# Reviewing a nanobody interface with ribosomal protein eL22

This site on the eukaryotic large ribosomal subunit protein eL22 mixes hydrophobic side chains with acids, amides and exposed loop backbone. A binder must cover the nonpolar surface while leaving the polar groups either solvated or hydrogen bonded. All structures and binding changes described here are computed predictions, unconfirmed by measurement.

Target sequence: MRDVQRTERRQQVEERKMQPKTGKKKKPALKFTVDCTHPVEDGIMDSCNFEQFLQERIKVNGKAGNLGGAVTIERNKSKITVTSEVPFSKRYLKYLTKKYLKKNNLRDWLRVVANSKESYELRYFQINQDEEEEEDED

Starting nanobody: EVQLLESGGGEVQPGGSLRLSCAASGFAVSDNFMHWYRQAPGKQREWVSTINQGGITWYAESVKGRFTISRDNAKNTLYLQMSSLRAEDTAVYYCARFILLGGPQLVWGQGTLVTVKP

Modelled complex:
Amino acid sequence: MRDVQRTERRQQVEERKMQPKTGKKKKPALKFTVDCTHPVEDGIMDSCNFEQFLQERIKVNGKAGNLGGAVTIERNKSKITVTSEVPFSKRYLKYLTKKYLKKNNLRDWLRVVANSKESYELRYFQINQDEEEEEDED
Amino acid sequence: EVQLLESGGGEVQPGGSLRLSCAASGFAVSDNFMHWYRQAPGKQREWVSTINQGGITWYAESVKGRFTISRDNAKNTLYLQMSSLRAEDTAVYYCARFILLGGPQLVWGQGTLVTVKP
Repeated sequence: MRDVQRTERRQQVEERKMQPKTGKKKKPALKFTVDCTHPVEDGIMDSCNFEQFLQERIKVNGKAGNLGGAVTIERNKSKITVTSEVPFSKRYLKYLTKKYLKKNNLRDWLRVVANSKESYELRYFQINQDEEEEEDED
Repeated sequence: EVQLLESGGGEVQPGGSLRLSCAASGFAVSDNFMHWYRQAPGKQREWVSTINQGGITWYAESVKGRFTISRDNAKNTLYLQMSSLRAEDTAVYYCARFILLGGPQLVWGQGTLVTVKP
């Protein structure tokens, strides 16, 4: 269920909710973090490569590869932070992170775990957590 | 029986080149995340480079552009080509295999000494 079309639909809904009175107030920037400390310290993931993947894959106005200042991606050691001036869901970040894990042969080792309202952490699999990752697919 | 046997270390002059080898047994290098680490005297072991199952490689910033990790799947051997060597590259170099047994672990070789003369 969580895919790019759903994220774009959420953006459209938020645009319709912007009323003239709401348009007088600038929305706070949305800020989400993925903590990649464990796999990066263990040498199985390159955080610079993940940052570049996000720059290339995040869509703004339906177009990938041009963030234009509407979305900024920063890397502080092994934490990747996405800051957005446009509608951007935390779940969209989870989706892209999972795509990255699949592309880089990390699917069997890591899962994307929410550790706060605004952050994810990459954790190694434990037996009792395998089913949660399957429920989040598509 | 999993084993990792490094070789190819030695003394070189600054600016020189050296190729390290890591012969692996008990598993296929092509099916694993494989690494080079190094440990300078009095310092903690530090990550140098990784190659993944698909052949994607990445490097510590201190060696990027000078070191190349590679493998030969037919010989089941991991390599580290080092060039433009500097005094600070002096260390014992270790081949390592990442495994997940109840948690992340590294399986190490014995190491091979690289000395870059001042």

Numbering is sequential along each chain and follows no antibody scheme. Each mutant is compared with the reference, the best design up to that point.

## The binder against the target's Gly43 to Asp46 loop

W58F is predicted to diminish binding. In the starting binder, Trp58 of CDR2 lies across target Ile44, Met45 and Asp46, whereas phenylalanine reaches only Asp46. Binder Trp47 gains contact with target Gly43, and binder Pro104 loses target Asp42. Poorer coverage of the loop plausibly explains the loss.

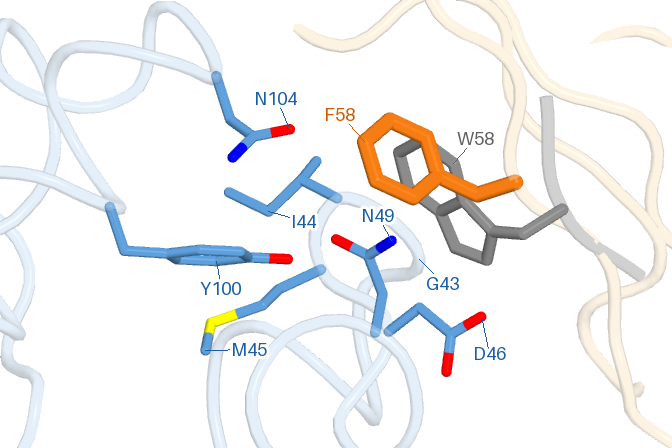
W58F beside target Ile44, Met45 and Asp46, with the old side chain gray, the new one orange and target residues blue. In every panel, a dashed line is a polar contact in that particular model; only those that persist from model to model count as bonds in the text.

F33D+W58Y is predicted to be very harmful, and no reliable binding geometry emerges. Binder Phe33, in CDR1, normally meets target Ile44, Leu106 and Trp109. Burying a carboxylate among these nonpolar groups should be costly, although its effect cannot be separated from the tyrosine's.

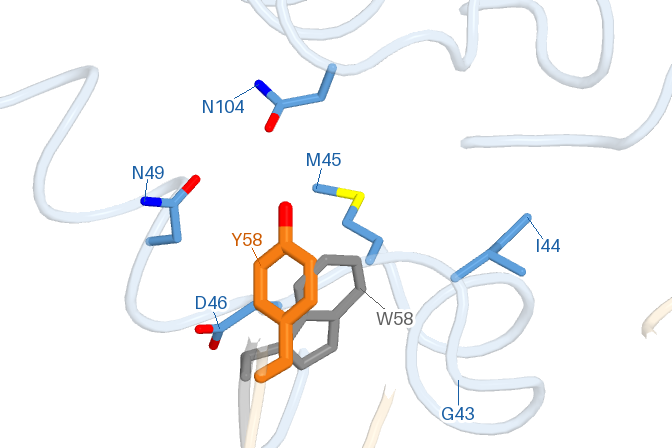
W58Y laid onto the reference pose, near target Ile44, Met45 and Asp46.

With W58I, predicted affinity is higher, and this mutant becomes the reference. Isoleucine covers target Ile44, Met45 and Asp46 as tryptophan does, and the binder's framework Trp47 meets target Gly43. That added contact also appears with W58F, so it is not a sufficient explanation. A compact, branched side chain may fit this loop better than a flat ring.

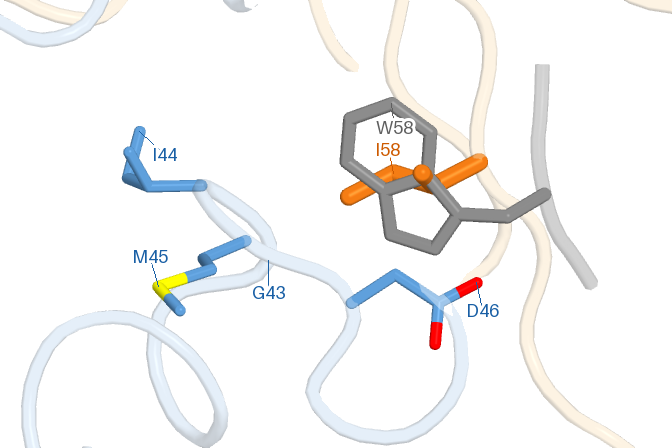
W58I against target Gly43, Ile44, Met45 and Asp46.

## CDR2 and the surface around target Asn104

N52Q is predicted to destabilize the complex greatly. Binder Asn52 hydrogen bonds to the backbone of target Asn104. Glutamine bonds to the backbone of target Ile44 instead, and neighbouring binder Gln53 loses target Trp109. The amide is the same but sits one methylene farther out, which suggests that reach matters here.

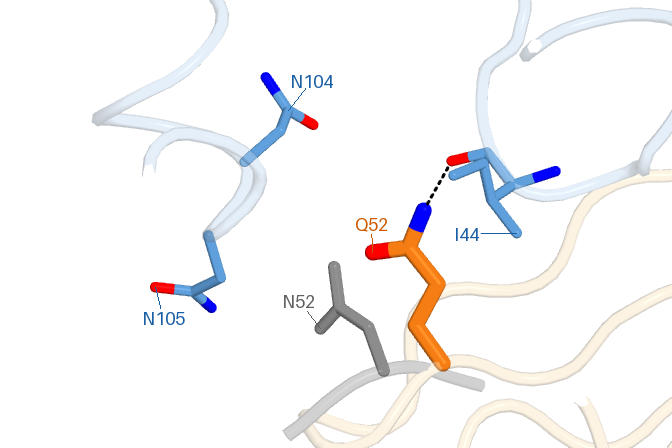
N52Q among target Ile44, Asn104 and Asn105.

For Q53S+I56D, predicted affinity is much lower. In the reference CDR2, Gln53 rests on target Asn105 and Trp109, and binder Ile56 on target Asn104. The mutant cannot be placed with confidence. Shortening one side chain and charging the other may remove useful packing, but their shares are unknown.

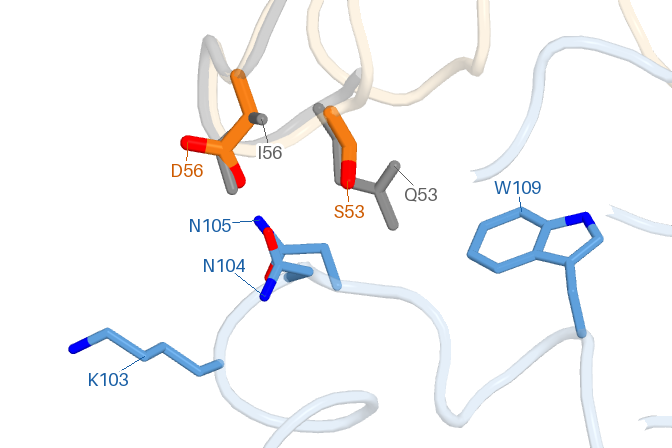
Q53S+I56D laid onto the reference pose, near target Asn104, Asn105 and Trp109.

Q53P+L106K is predicted to boost binding, and both replacements join W58I in the reference. Proline gives up the contacts with target Asn105 and Trp109. In CDR3, binder Leu106 has no persistent partner, while lysine hydrogen bonds to the backbone of target Asp42. The new bond, a positive charge near an acidic patch or a stiffer CDR2 could each contribute; neither replacement is tested alone.

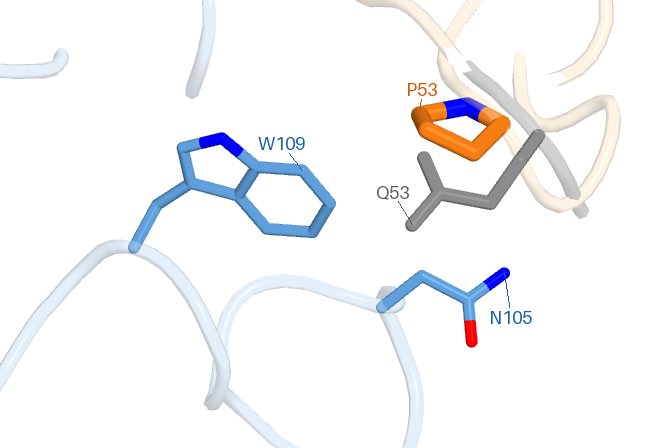
Q53P beside target Asn105 and Trp109.

## The centre of the site, around target Ile44

T50Y is predicted to diminish binding sharply. Binder Thr50, in CDR2, hydrogen bonds to the backbone of target Gly43. Tyrosine instead presses against target Gly43 and Ile44 and bonds to the latter's backbone. Meanwhile binder Trp47 loses target Gly43, and binder Ile58 loses target Ile44 and Met45. The large ring appears to make its contacts at its neighbours' expense.

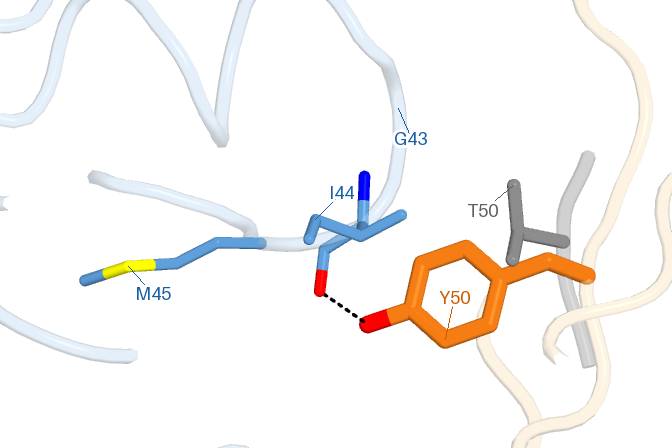
T50Y against target Gly43, Ile44 and Met45.

I58F+F98L is predicted to be strongly destabilizing. Binder residue 58 leaves target Ile44, Met45 and Asp46 for Asn104. In CDR3, Phe98 spans target Asp42, Ile44, Trp109 and Tyr124, but leucine misses both aromatic partners. New contacts from binder His35, Trp47 and Ile56, to target Gly43, Asp46 and Asn105 respectively, apparently do not compensate.

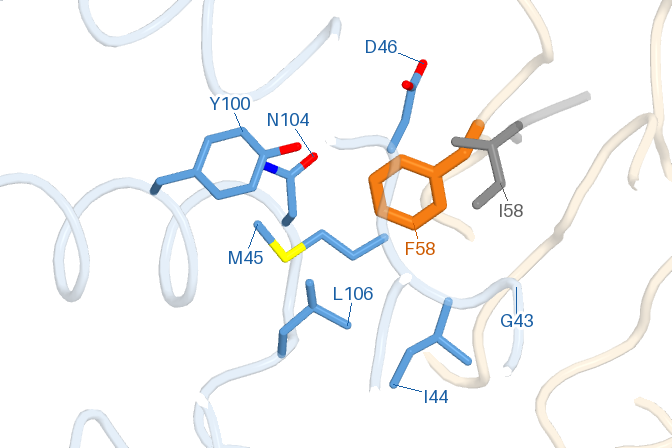
I58F with target Ile44, Met45, Asp46 and Asn104.

Predicted affinity is far lower with P53Q+F98R, which has no dependable pose. Arginine puts a charge where binder Phe98 meets target Ile44, Trp109 and Tyr124, probably a poor trade even with target Asp42 nearby. It is the likelier cause, since earlier references adopt a defined pose with binder Gln53, but it is not tested separately.

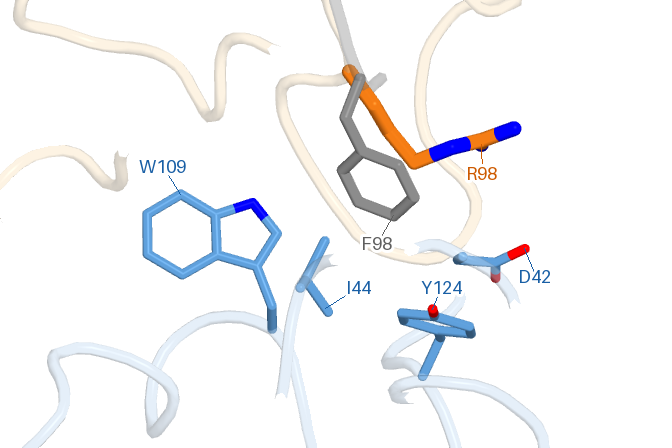
F98R laid onto the reference pose, among target Asp42, Ile44, Trp109 and Tyr124.

F98L+L100E is predicted to be very harmful, and its placement on the target is uncertain. Binder Phe98 and Leu100 both cover target Trp109 and Tyr124 in the reference. Removing one ring and adding a carboxylate beside it probably leaves those aromatics poorly covered.

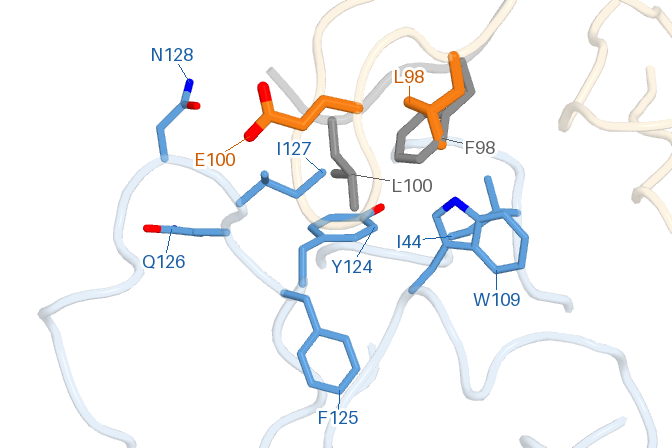
F98L+L100E laid onto the reference pose, near target Ile44, Trp109 and Tyr124.

T50V+N52R is predicted to diminish binding greatly. Valine resembles binder Thr50 in shape but lacks its hydroxyl, and the hydrogen bond to target Gly43 gives way to a glancing contact. Arginine bonds to the backbones of target Ile44 and Asn104 and to the Asn104 side chain, while binder Ile58 loses target Ile44. Added hydrogen bonds do not guarantee a better fit.

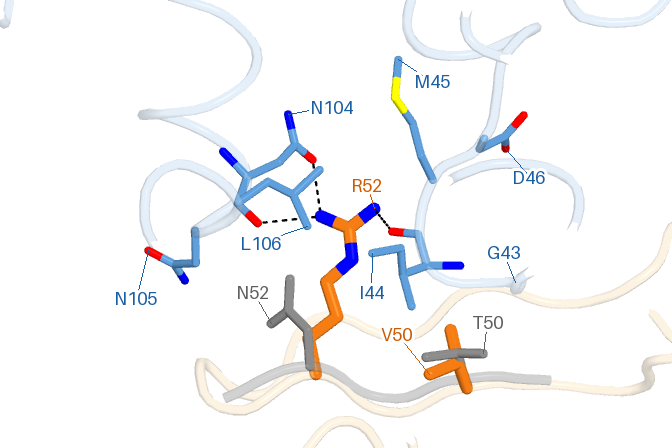
T50V+N52R beside target Gly43, Ile44 and Asn104.

## Around target Trp109 and Tyr124

With P104F, predicted affinity is much lower. Binder Pro104, in CDR3, touches target Asp42 and Tyr124; phenylalanine keeps both and adds Trp109. However, binder Leu100 loses target Tyr124, binder His35 loses target Gly43, and binder Lys106 trades its bond to the target Asp42 backbone for a salt bridge with that residue. The extra bulk seems to disturb the surrounding fit, and proline may also help shape the loop.

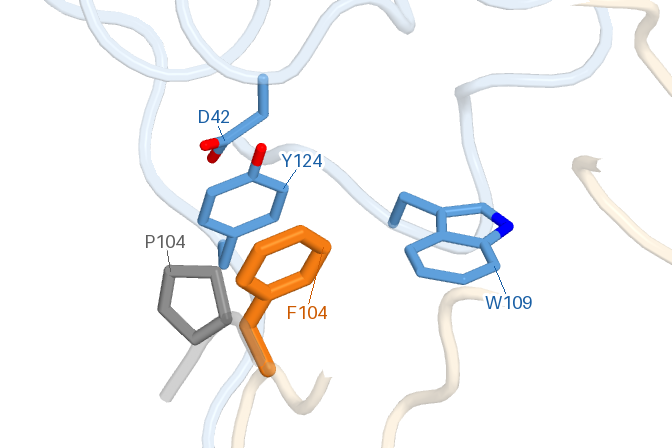
P104F among target Asp42, Trp109 and Tyr124.

L100F+K106N is predicted to destabilize the complex severely, leaving no trustworthy geometry. A rigid ring may not fit where binder Leu100 meets target Trp109 and Tyr124, and asparagine may be too short to reach the target Asp42 backbone as lysine does. Either or both could be responsible.

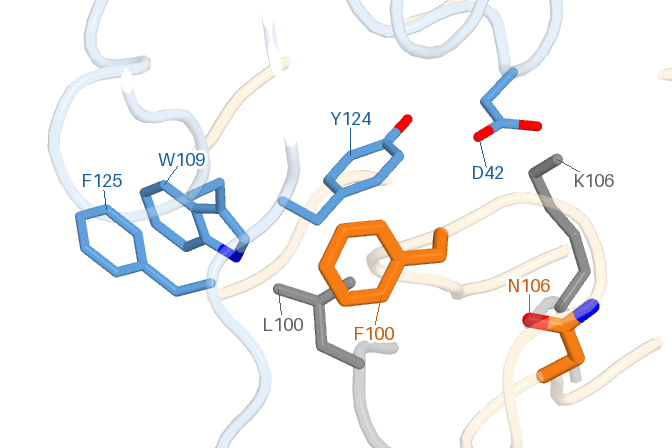
L100F+K106N laid onto the reference pose, near target Asp42, Trp109 and Tyr124.

F33I+N52S is predicted to be highly harmful, and the binder shifts on the target. Isoleucine retains target Trp109 but loses target Ile44 and Leu106, while serine does not maintain the bond to target Asn104. Binder Lys106 also loses its bond to target Asp42. Together, the smaller side chains may lack the reach to hold the original orientation.

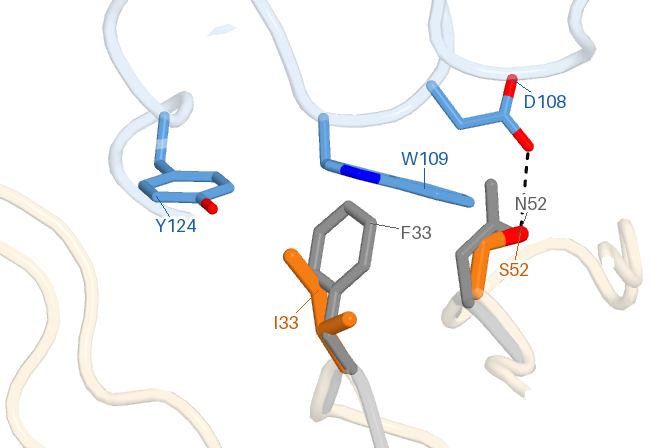
F33I+N52S with the reference binder laid onto the new pose, near target Asp108, Trp109 and Tyr124.

## CDR positions facing target Asn104, Ile44 and Asp42

N52L is predicted to diminish binding steeply, with no well-defined pose. Leucine is close to binder Asn52 in size, but its side chain cannot hydrogen bond to the target Asn104 backbone. Taken with N52Q, this suggests that the position needs both polarity and a particular length.

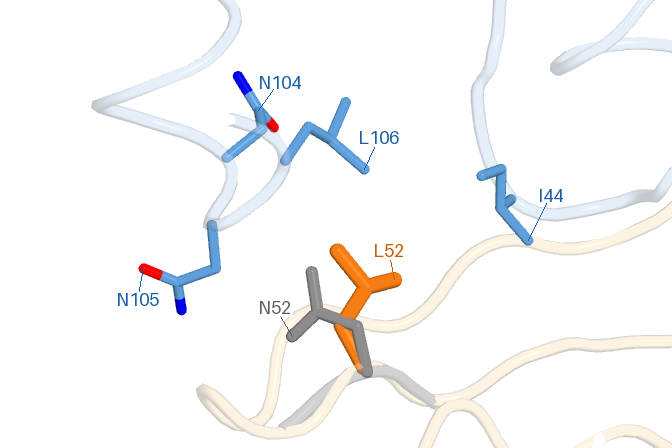
N52L laid onto the reference pose, near target Ile44, Asn104 and Leu106.

For F33Y+I58Y, predicted affinity is far lower, and the mutant's contacts cannot be assigned reliably. One replacement adds a hydroxyl where binder Phe33 faces target Ile44, Leu106 and Trp109. The other returns a ring to binder position 58, where isoleucine is already favored over tryptophan and phenylalanine. Both are plausible liabilities.

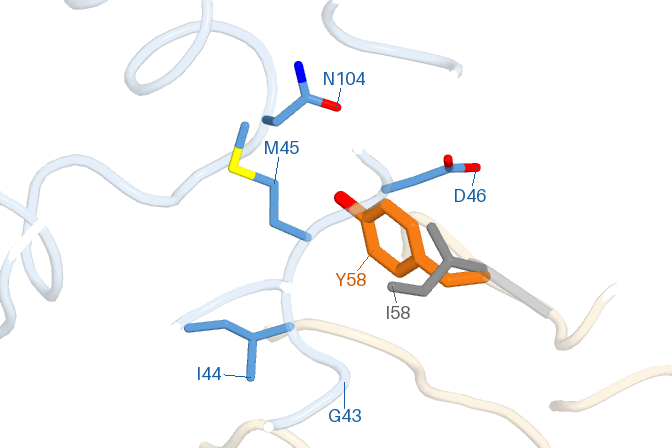
I58Y laid onto the reference pose, beside target Ile44, Met45 and Asp46.

G102T is predicted to be very harmful, and no convincing complex is obtained. Binder Gly102 has no lasting contact with the target, so contacts do not explain the result. Glycine may permit a CDR3 turn that the branched threonine cannot adopt.

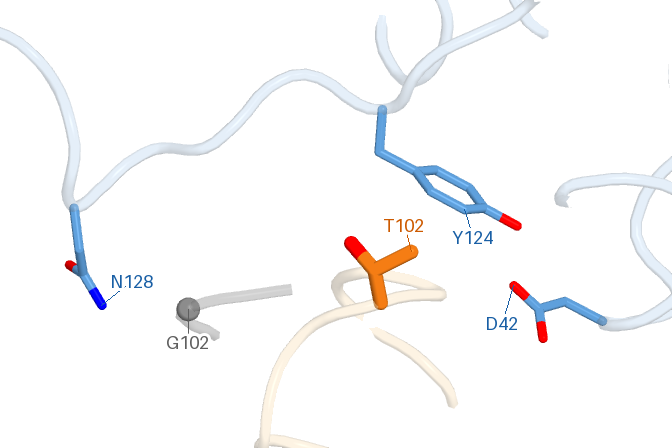
G102T laid onto the reference pose, with target Asp42, Tyr124 and Asn128.

## The whole interface

The best design carries Q53P+W58I+L106K. Its predicted affinity is far higher than that of the starting nanobody, and its interface is modelled with confidence.

Final sequence: EVQLLESGGGEVQPGGSLRLSCAASGFAVSDNFMHWYRQAPGKQREWVSTINPGGITIYAESVKGRFTISRDNAKNTLYLQMSSLRAEDTAVYYCARFILLGGPQKVWGQGTLVTVKP

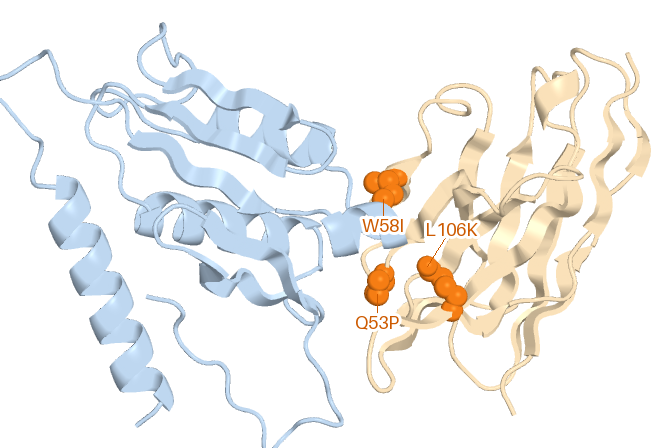
The whole final complex, with the target pale blue, the binder pale orange and the side chains of Q53P+W58I+L106K as orange spheres.

The predictions favor a closely fitted nonpolar cover over target Ile44, Trp109 and Tyr124, supplied by aromatic Phe33 and Phe98 and the smaller Leu100 and Pro104 of the binder. Along the target's Gly43 to Asp46 loop, they favor branched, aliphatic Ile58 on the binder, accompanied by His35 and Trp47. Binder Ile56 covers target Asn104.

The favored hydrogen bonds go to the target's backbone: from the small hydroxyl side chain of binder Thr50 to Gly43, the short amide of binder Asn52 to Asn104, and the long, basic binder Lys106 to Asp42. In the binder, Pro53 and Lys106 are supported as a pair, and Gly102 is worth keeping despite its lack of steady contacts.

The predictions argue against extra bulk at binder positions 50 and 104, a longer or nonpolar residue at 52, and rings at 58. Less directly, because the evidence comes from paired replacements, they also argue against charges at binder positions 33, 56, 98 and 100.